The target is the TATA-box-binding protein of Methanomicrobiales.

Target sequence: MAYNILDTVKVENIVASVKLCDAIDLAAVSAKIPEADYNKRRFPGIVLRFDSPKVAALLFSSGKVVLTGAKHSDILKEGMQHLVRLMKEIGVEVPKNPGYSIQNIVTSAYVGKRINLNKIAMTLSFDKVEYEPEQFPGLVYRIENPKAVVLMFGSGKFIVTGSKNEEDAKSAVLKMYDILSEHGLV

Starting binder sequence: NKKEKLEEAKRKIFEEYGIIFANLLIEIDDGDDDDDKKKIEKKFRRKLIRALARYFGELEQKEKKLQ

Every structure and binding outcome below is a computed prediction, and none has been measured.

## Mutant 1

The starting binder is the first template, the running best against which a mutant is compared. The substitutions are isoleucine 26 to glutamate in helix 1 and alanine 53 to leucine in helix 2. Ile26 rests on target Phe60, and Ala53 on target Phe136 and Leu151.

The pair is predicted to be beneficial and becomes the template. Glu26 keeps its contact and adds a hydrogen bond to target Ser62, while Leu53 extends to target Gly138 and Val140. Fuller coverage of this nonpolar patch and the new bond may both contribute.

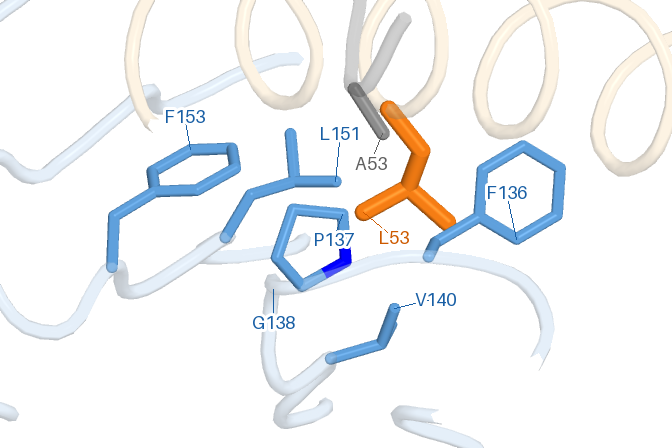
Alanine 53 to leucine near target Phe136, Gly138, Val140 and Leu151, with the old side chain gray, the new one orange and target residues blue. In every panel, a dashed line is a polar contact in that particular model; the text counts only contacts that most of the models share.

## Mutant 2

Helix 1 takes glutamate 15 to lysine and glutamate 26 to valine. Glu15 forms salt bridges with target Arg42 and Arg49, and Glu26 contacts target Phe60 and Ser62.

By the model, this mutant is far less likely to bind, and it has no reliable placement. A positive charge facing the arginines is a plausible cause, although valine also forfeits a hydrogen bond.

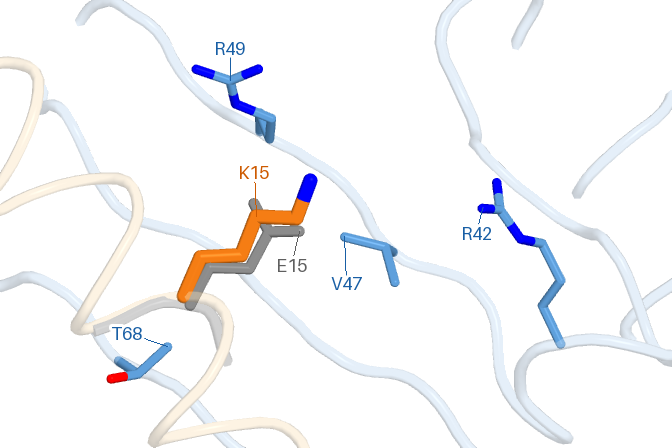
Glutamate 15 to lysine beside target Arg42, Val47 and Arg49.

## Mutant 3

Here the substitutions are isoleucine 19 to leucine and glutamate 26 to alanine. Ile19, in helix 1, lies against target Phe43 and Leu58, and Glu26 against target Phe60 and Ser62.

The result is predicted to be neutral, so the template stands. Leu19 meets the same partners as its isomer, and Ala26 still reaches target Phe60. The hydrogen bond to target Ser62 appears dispensable.

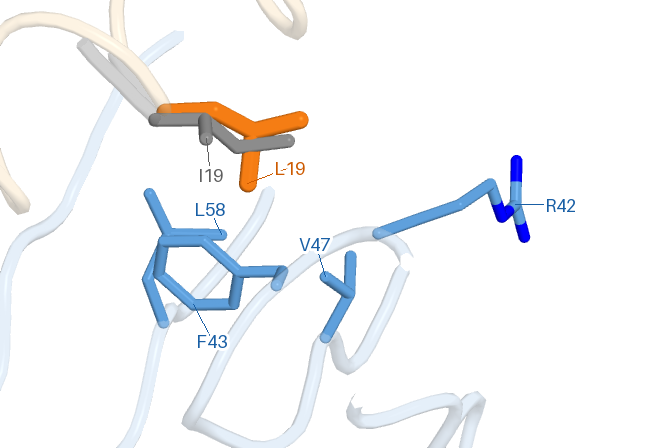
Isoleucine 19 to leucine near target Phe43 and Leu58.

## Mutant 4

This mutant combines phenylalanine 14 to tyrosine in helix 1 with leucine 52 to phenylalanine in helix 2. Phe14 sits against target Glu12, Asn13 and Val106, its backbone hydrogen-bonded to target Thr68. Leu52 touches target Val106, Leu151 and Thr161.

The pair is expected to hurt severely, leaving no dependable model of the complex. Both side chains grow beside target Val106, so either or both may crowd the interface.

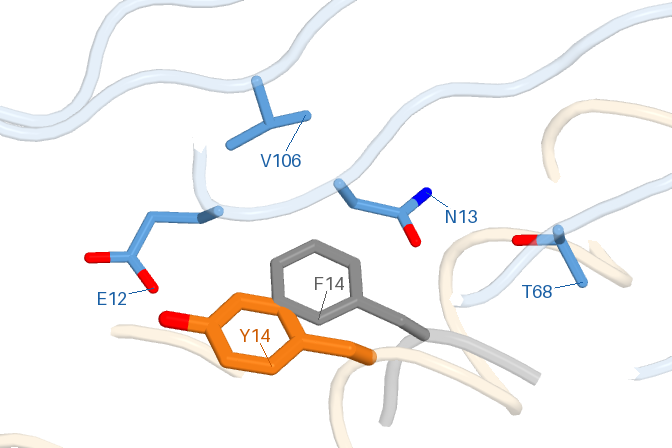
Phenylalanine 14 to tyrosine, overlaid on the template's pose, with target Glu12, Asn13, Thr68 and Val106.

## Mutant 5

The substitutions are isoleucine 19 to glutamate and glycine 31 to serine. Ile19 contacts target Phe43 and Leu58, while Gly31 lies in the binder's loop without a lasting target contact.

Together they are expected to help, and both pass into the template. Glu19 retains the nonpolar contacts and gains a salt bridge with target Arg42, which suits a site where hydrophobic surface borders a positive charge. Ser31 stays clear of the target, but an indirect contribution cannot be excluded.

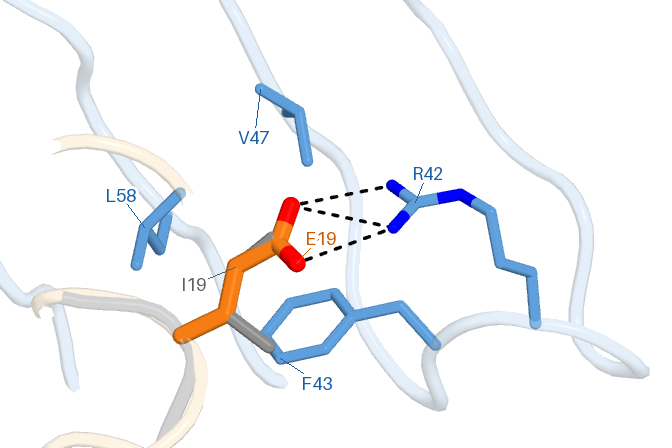
Isoleucine 19 to glutamate among target Arg42, Phe43 and Leu58.

## Mutant 6

Helix 2 takes leucine 53 to methionine and glycine 57 to leucine. Leu53 covers target Phe136, Gly138, Val140, Leu151 and Phe153, and Gly57 grazes target Pro137 and Phe153.

The model rates this mutant less likely to bind, and it is set aside. Met53 picks up target Pro137 but loses Val140 and Leu151, and Leu57 finds no stable partner. Binder Glu60 also loses its hold on target Phe153 and the Ser155 backbone, suggesting that the helix seats less well.

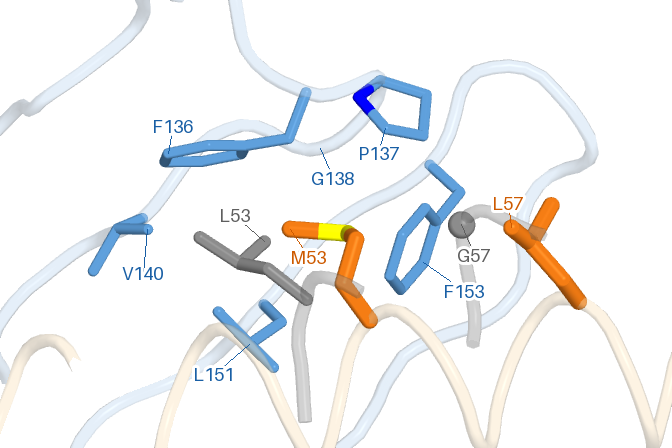
Leucine 53 to methionine and glycine 57 to leucine near target Phe136, Pro137, Leu151 and Phe153.

## Mutant 7

Asparagine 23 to leucine is paired with glycine 57 to alanine. Asn23, in helix 1, touches target Phe43, and Gly57 only skims target Pro137 and Phe153.

No real change in binding is predicted, and the template is retained. Leu23 adds target Pro44, and Ala57 settles against target Pro137. These nonpolar gains may be offset as binder Glu60 loses some contact with target Phe153 and Ser155.

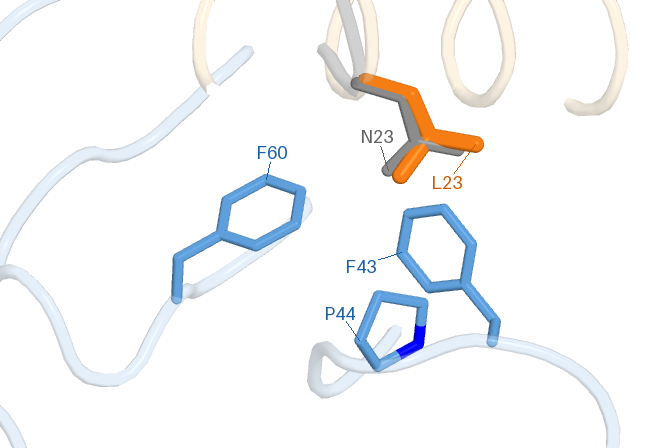
Asparagine 23 to leucine near target Phe43 and Pro44.

## Mutant 8

Helix 1 receives leucine 6 to isoleucine and phenylalanine 21 to tryptophan. Leu6 has no consistent target partner, whereas Phe21 lies across target Val15, Gln103 and Asn104.

The pair is predicted to be neutral and is not kept. Ile6 remains off the interface, and Trp21 covers the same residues as before. The site seems to admit a larger ring without rewarding it.

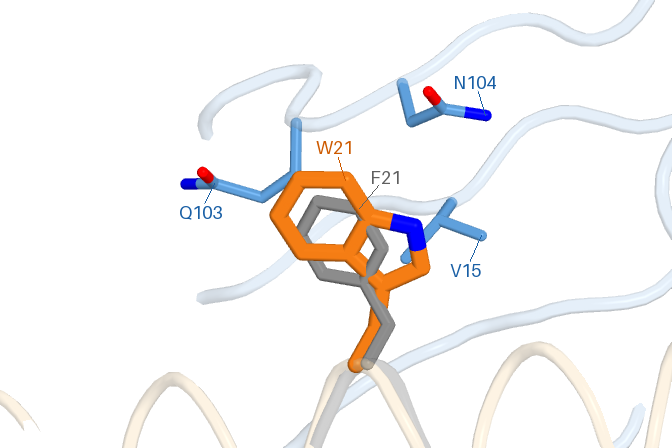
Phenylalanine 21 to tryptophan against target Val15, Gln103 and Asn104.

## Mutant 9

The substitutions, both in helix 1, are arginine 11 to alanine and asparagine 23 to glutamate. Arg11 lies against the like-charged target Lys54, and Asn23 touches target Phe43.

They are expected neither to help nor to hurt, leaving the template in place. Ala11 removes the charge conflict along with most of the contact, and Glu23 still meets target Phe43. Neither position appears demanding.

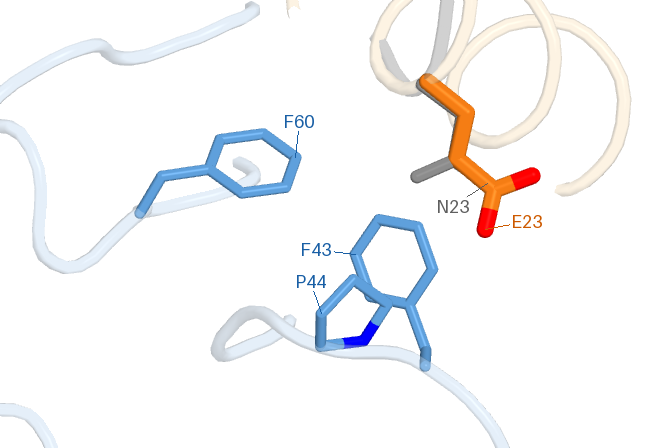
Asparagine 23 to glutamate near target Phe43, Pro44 and Phe60.

## Mutant 10

This mutant carries glutamate 19 to valine and glycine 57 to valine. Glu19 pairs with target Arg42 and touches Phe43 and Leu58, while Gly57 brushes target Pro137 and Phe153.

A strongly deleterious effect is predicted. Val19 keeps the nonpolar contacts without the salt bridge, but earlier templates also lacked that bridge, so its loss is probably not the whole reason. Val57 meets target Pro137 while binder Leu52 and Leu53 lose target Leu151 and Val140, respectively. The branched side chain may push helix 2 out of position.

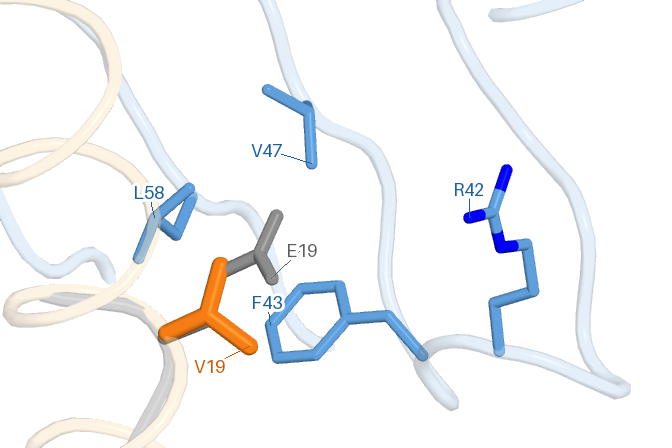
Glutamate 19 to valine near target Arg42, Phe43 and Leu58.

## Mutant 11

Early in helix 1, the substitutions are glutamate 7 to serine and lysine 10 to glutamine. Glu7 forms a salt bridge with target Lys71. Binder Lys10 pairs with target Glu12 but lies near the target's own Lys10 and Lys71.

By the model, binding is about as likely as before, and the template stays. Ser7 loses contact, while Gln10 hydrogen-bonds to target Glu12 and Lys71. These bonds and reduced repulsion may make up for the lost salt bridges.

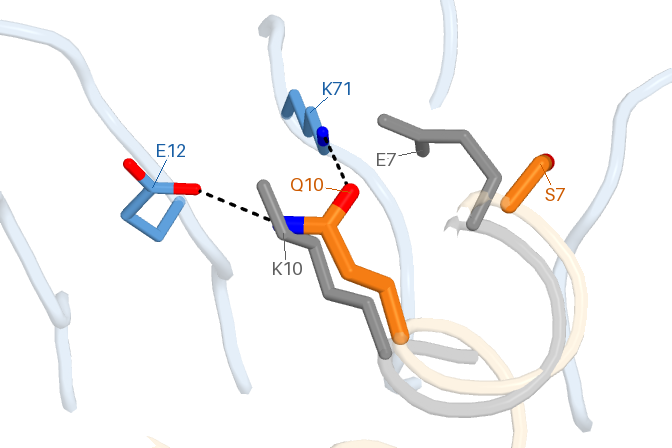
Lysine 10 to glutamine and glutamate 7 to serine beside target Glu12 and Lys71.

## Mutant 12

Alanine 22 to glutamate accompanies leucine 25 to lysine in helix 1. Ala22 nestles against target Phe60 and Val66, and Leu25 against target Gln103.

The pair is expected to hurt greatly, and no convincing complex forms. Forcing a larger, charged group into alanine's nonpolar site is a likely problem, though Lys25 may share the cost.

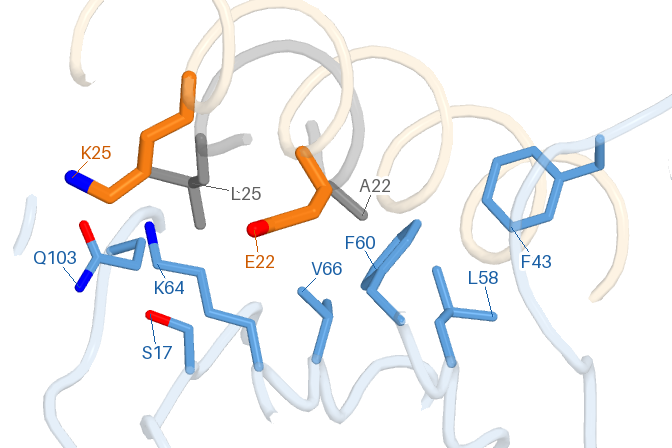
Alanine 22 to glutamate and leucine 25 to lysine near target Phe60, Val66 and Gln103.

## Mutant 13

The substitutions are glutamate 7 to tryptophan and lysine 10 to valine. In the template, these binder residues form salt bridges with target Lys71 and Glu12, respectively.

This mutant is predicted to be highly deleterious, with its position on the target unresolved. Mutant 11 tolerates losing both bridges, so the likelier trouble is placing hydrophobic side chains against charged residues with little polar compensation.

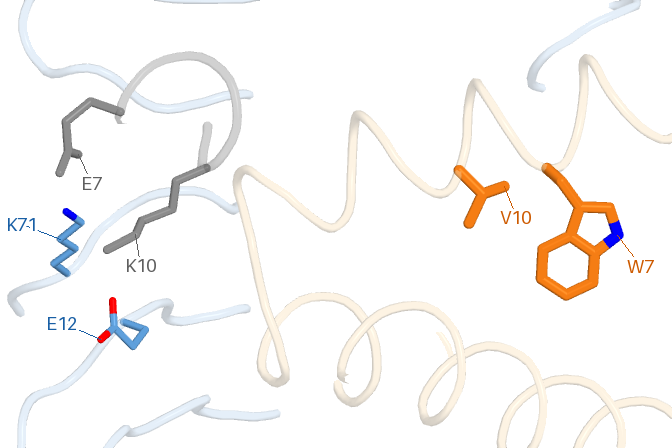
Glutamate 7 to tryptophan and lysine 10 to valine, overlaid on the template's pose, with target Glu12 and Lys71.

## Mutant 14

Phenylalanine 14 to asparagine is combined with arginine 50 to lysine. Phe14 lies against target Glu12, Asn13 and Val106, and Arg50, in helix 2, lightly touches target Phe136.

Binding becomes less likely by the model, so neither is adopted. Asn14 hydrogen-bonds to the backbone of target Glu12 but no longer reaches Val106, and Lys50 leans on target Phe136. The added polar contacts probably fail to replace the ring's packing.

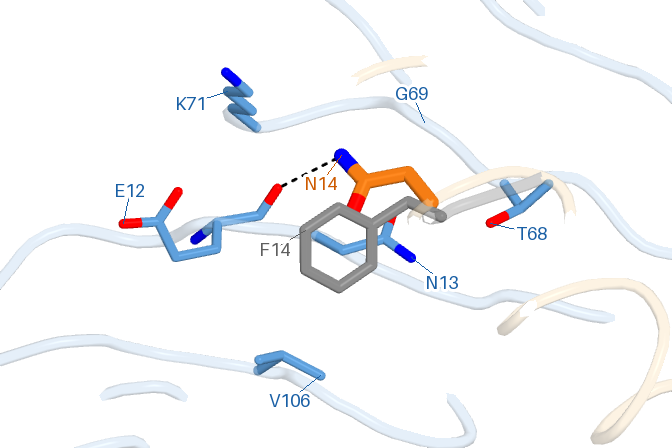
Phenylalanine 14 to asparagine near target Glu12, Asn13, Thr68 and Val106.

## Mutant 15

This mutant joins glycine 18 to lysine with leucine 53 to tyrosine. Gly18, in helix 1, just reaches target Leu58, Val66 and Thr68. Leu53 occupies the target patch around Phe136, Val140 and Leu151.

The model finds it much less likely to bind and cannot place it with confidence. Both substitutions add bulk and polarity against largely hydrophobic surfaces, and either could prevent a close fit.

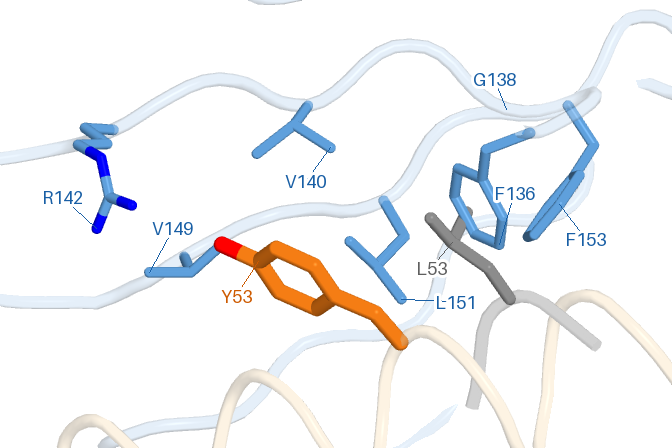
Leucine 53 to tyrosine among target Phe136, Val140, Leu151 and Phe153.

## Mutant 16

Helix 1 takes tyrosine 17 to glutamate and glycine 18 to threonine. Tyr17 covers target Val15, Asn104 and Val106 and hydrogen-bonds to Asn104 and Thr161. Gly18 skims target Leu58, Val66 and Thr68.

The pair is predicted to be strongly deleterious. Glu17 hydrogen-bonds to target Asn13 and Asn104 but loses Val106 and Thr161. Thr18 touches target Leu58 and bonds to Thr68, which loses its bond to the backbone of binder Phe14. The missing ring and added bulk could both unseat the helix.

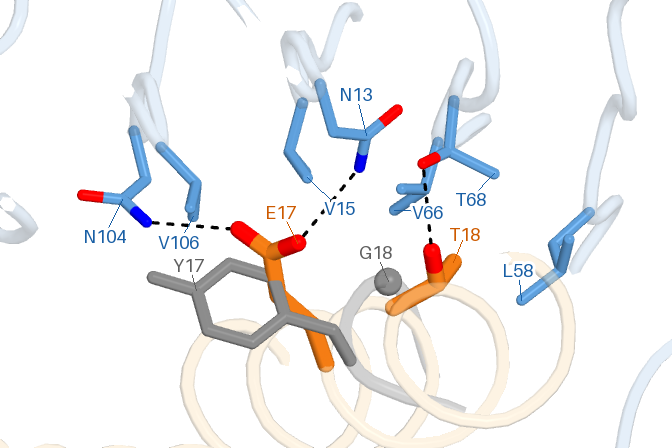
Tyrosine 17 to glutamate and glycine 18 to threonine near target Val15, Thr68, Asn104 and Val106.

## Mutant 17

The substitutions are phenylalanine 21 to leucine and leucine 52 to lysine. Phe21 contacts target Val15, Gln103 and Asn104, and Leu52 contacts target Val106, Leu151 and Thr161.

They are expected to hurt badly and are not kept. Leu21 falls short of target Gln103, while Lys52 hydrogen-bonds to target Thr161 but abandons Val106 and Leu151. Binder Tyr17 also loses much of its contact, suggesting that a smaller side chain, a poorly accommodated charge or both disturb the central packing.

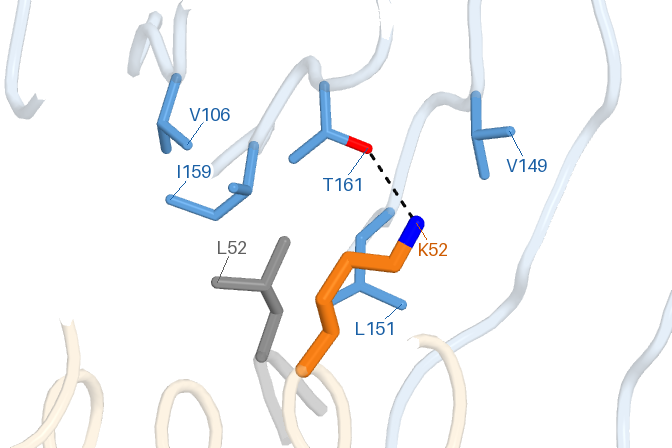
Leucine 52 to lysine near target Val106, Leu151 and Thr161.

## Final design

Mutant 5 is the best overall and is predicted to bind better than the starting binder, with a confidently modelled interface. It carries isoleucine 19 to glutamate, isoleucine 26 to glutamate, glycine 31 to serine and alanine 53 to leucine.

Final binder sequence: NKKEKLEEAKRKIFEEYGEIFANLLEEIDDSDDDDDKKKIEKKFRRKLIRALLRYFGELEQKEKKLQ

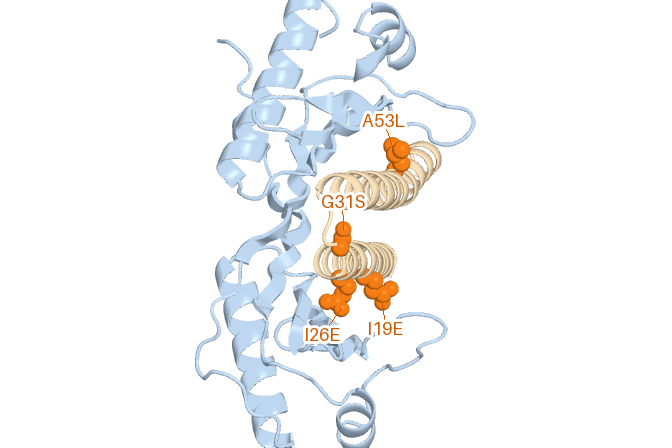
The whole final complex, with the target pale blue, the binder pale orange and side chains that differ from the start as orange spheres.

The predictions favor close nonpolar packing on the target's strands, although paired substitutions leave individual contributions uncertain. In binder helix 1, this means phenylalanine at 14, tyrosine at 17 and an aromatic ring at 21, over target Asn13, Val15, Asn104 and Val106. In helix 2, it means leucines at 52 and 53 around target Leu151, with Ile49 and Phe56 as untested flanking contacts. Small residues are favored at the close approaches: glycine at 18, alanine at 22, and glycine or alanine at 57.

Around this core, the predictions favor glutamates at binder positions 15 and 19, facing target Arg49 and Arg42, and polar residues at 7 and 10, facing target Lys71 and Glu12. Binder positions 11, 23 and 26 appear more permissive. The changes to avoid, by the model, are extra bulk at the close approaches, larger rings or new charges in the nonpolar core, a positive charge facing the target's arginines, and hydrophobic replacements at 7 and 10.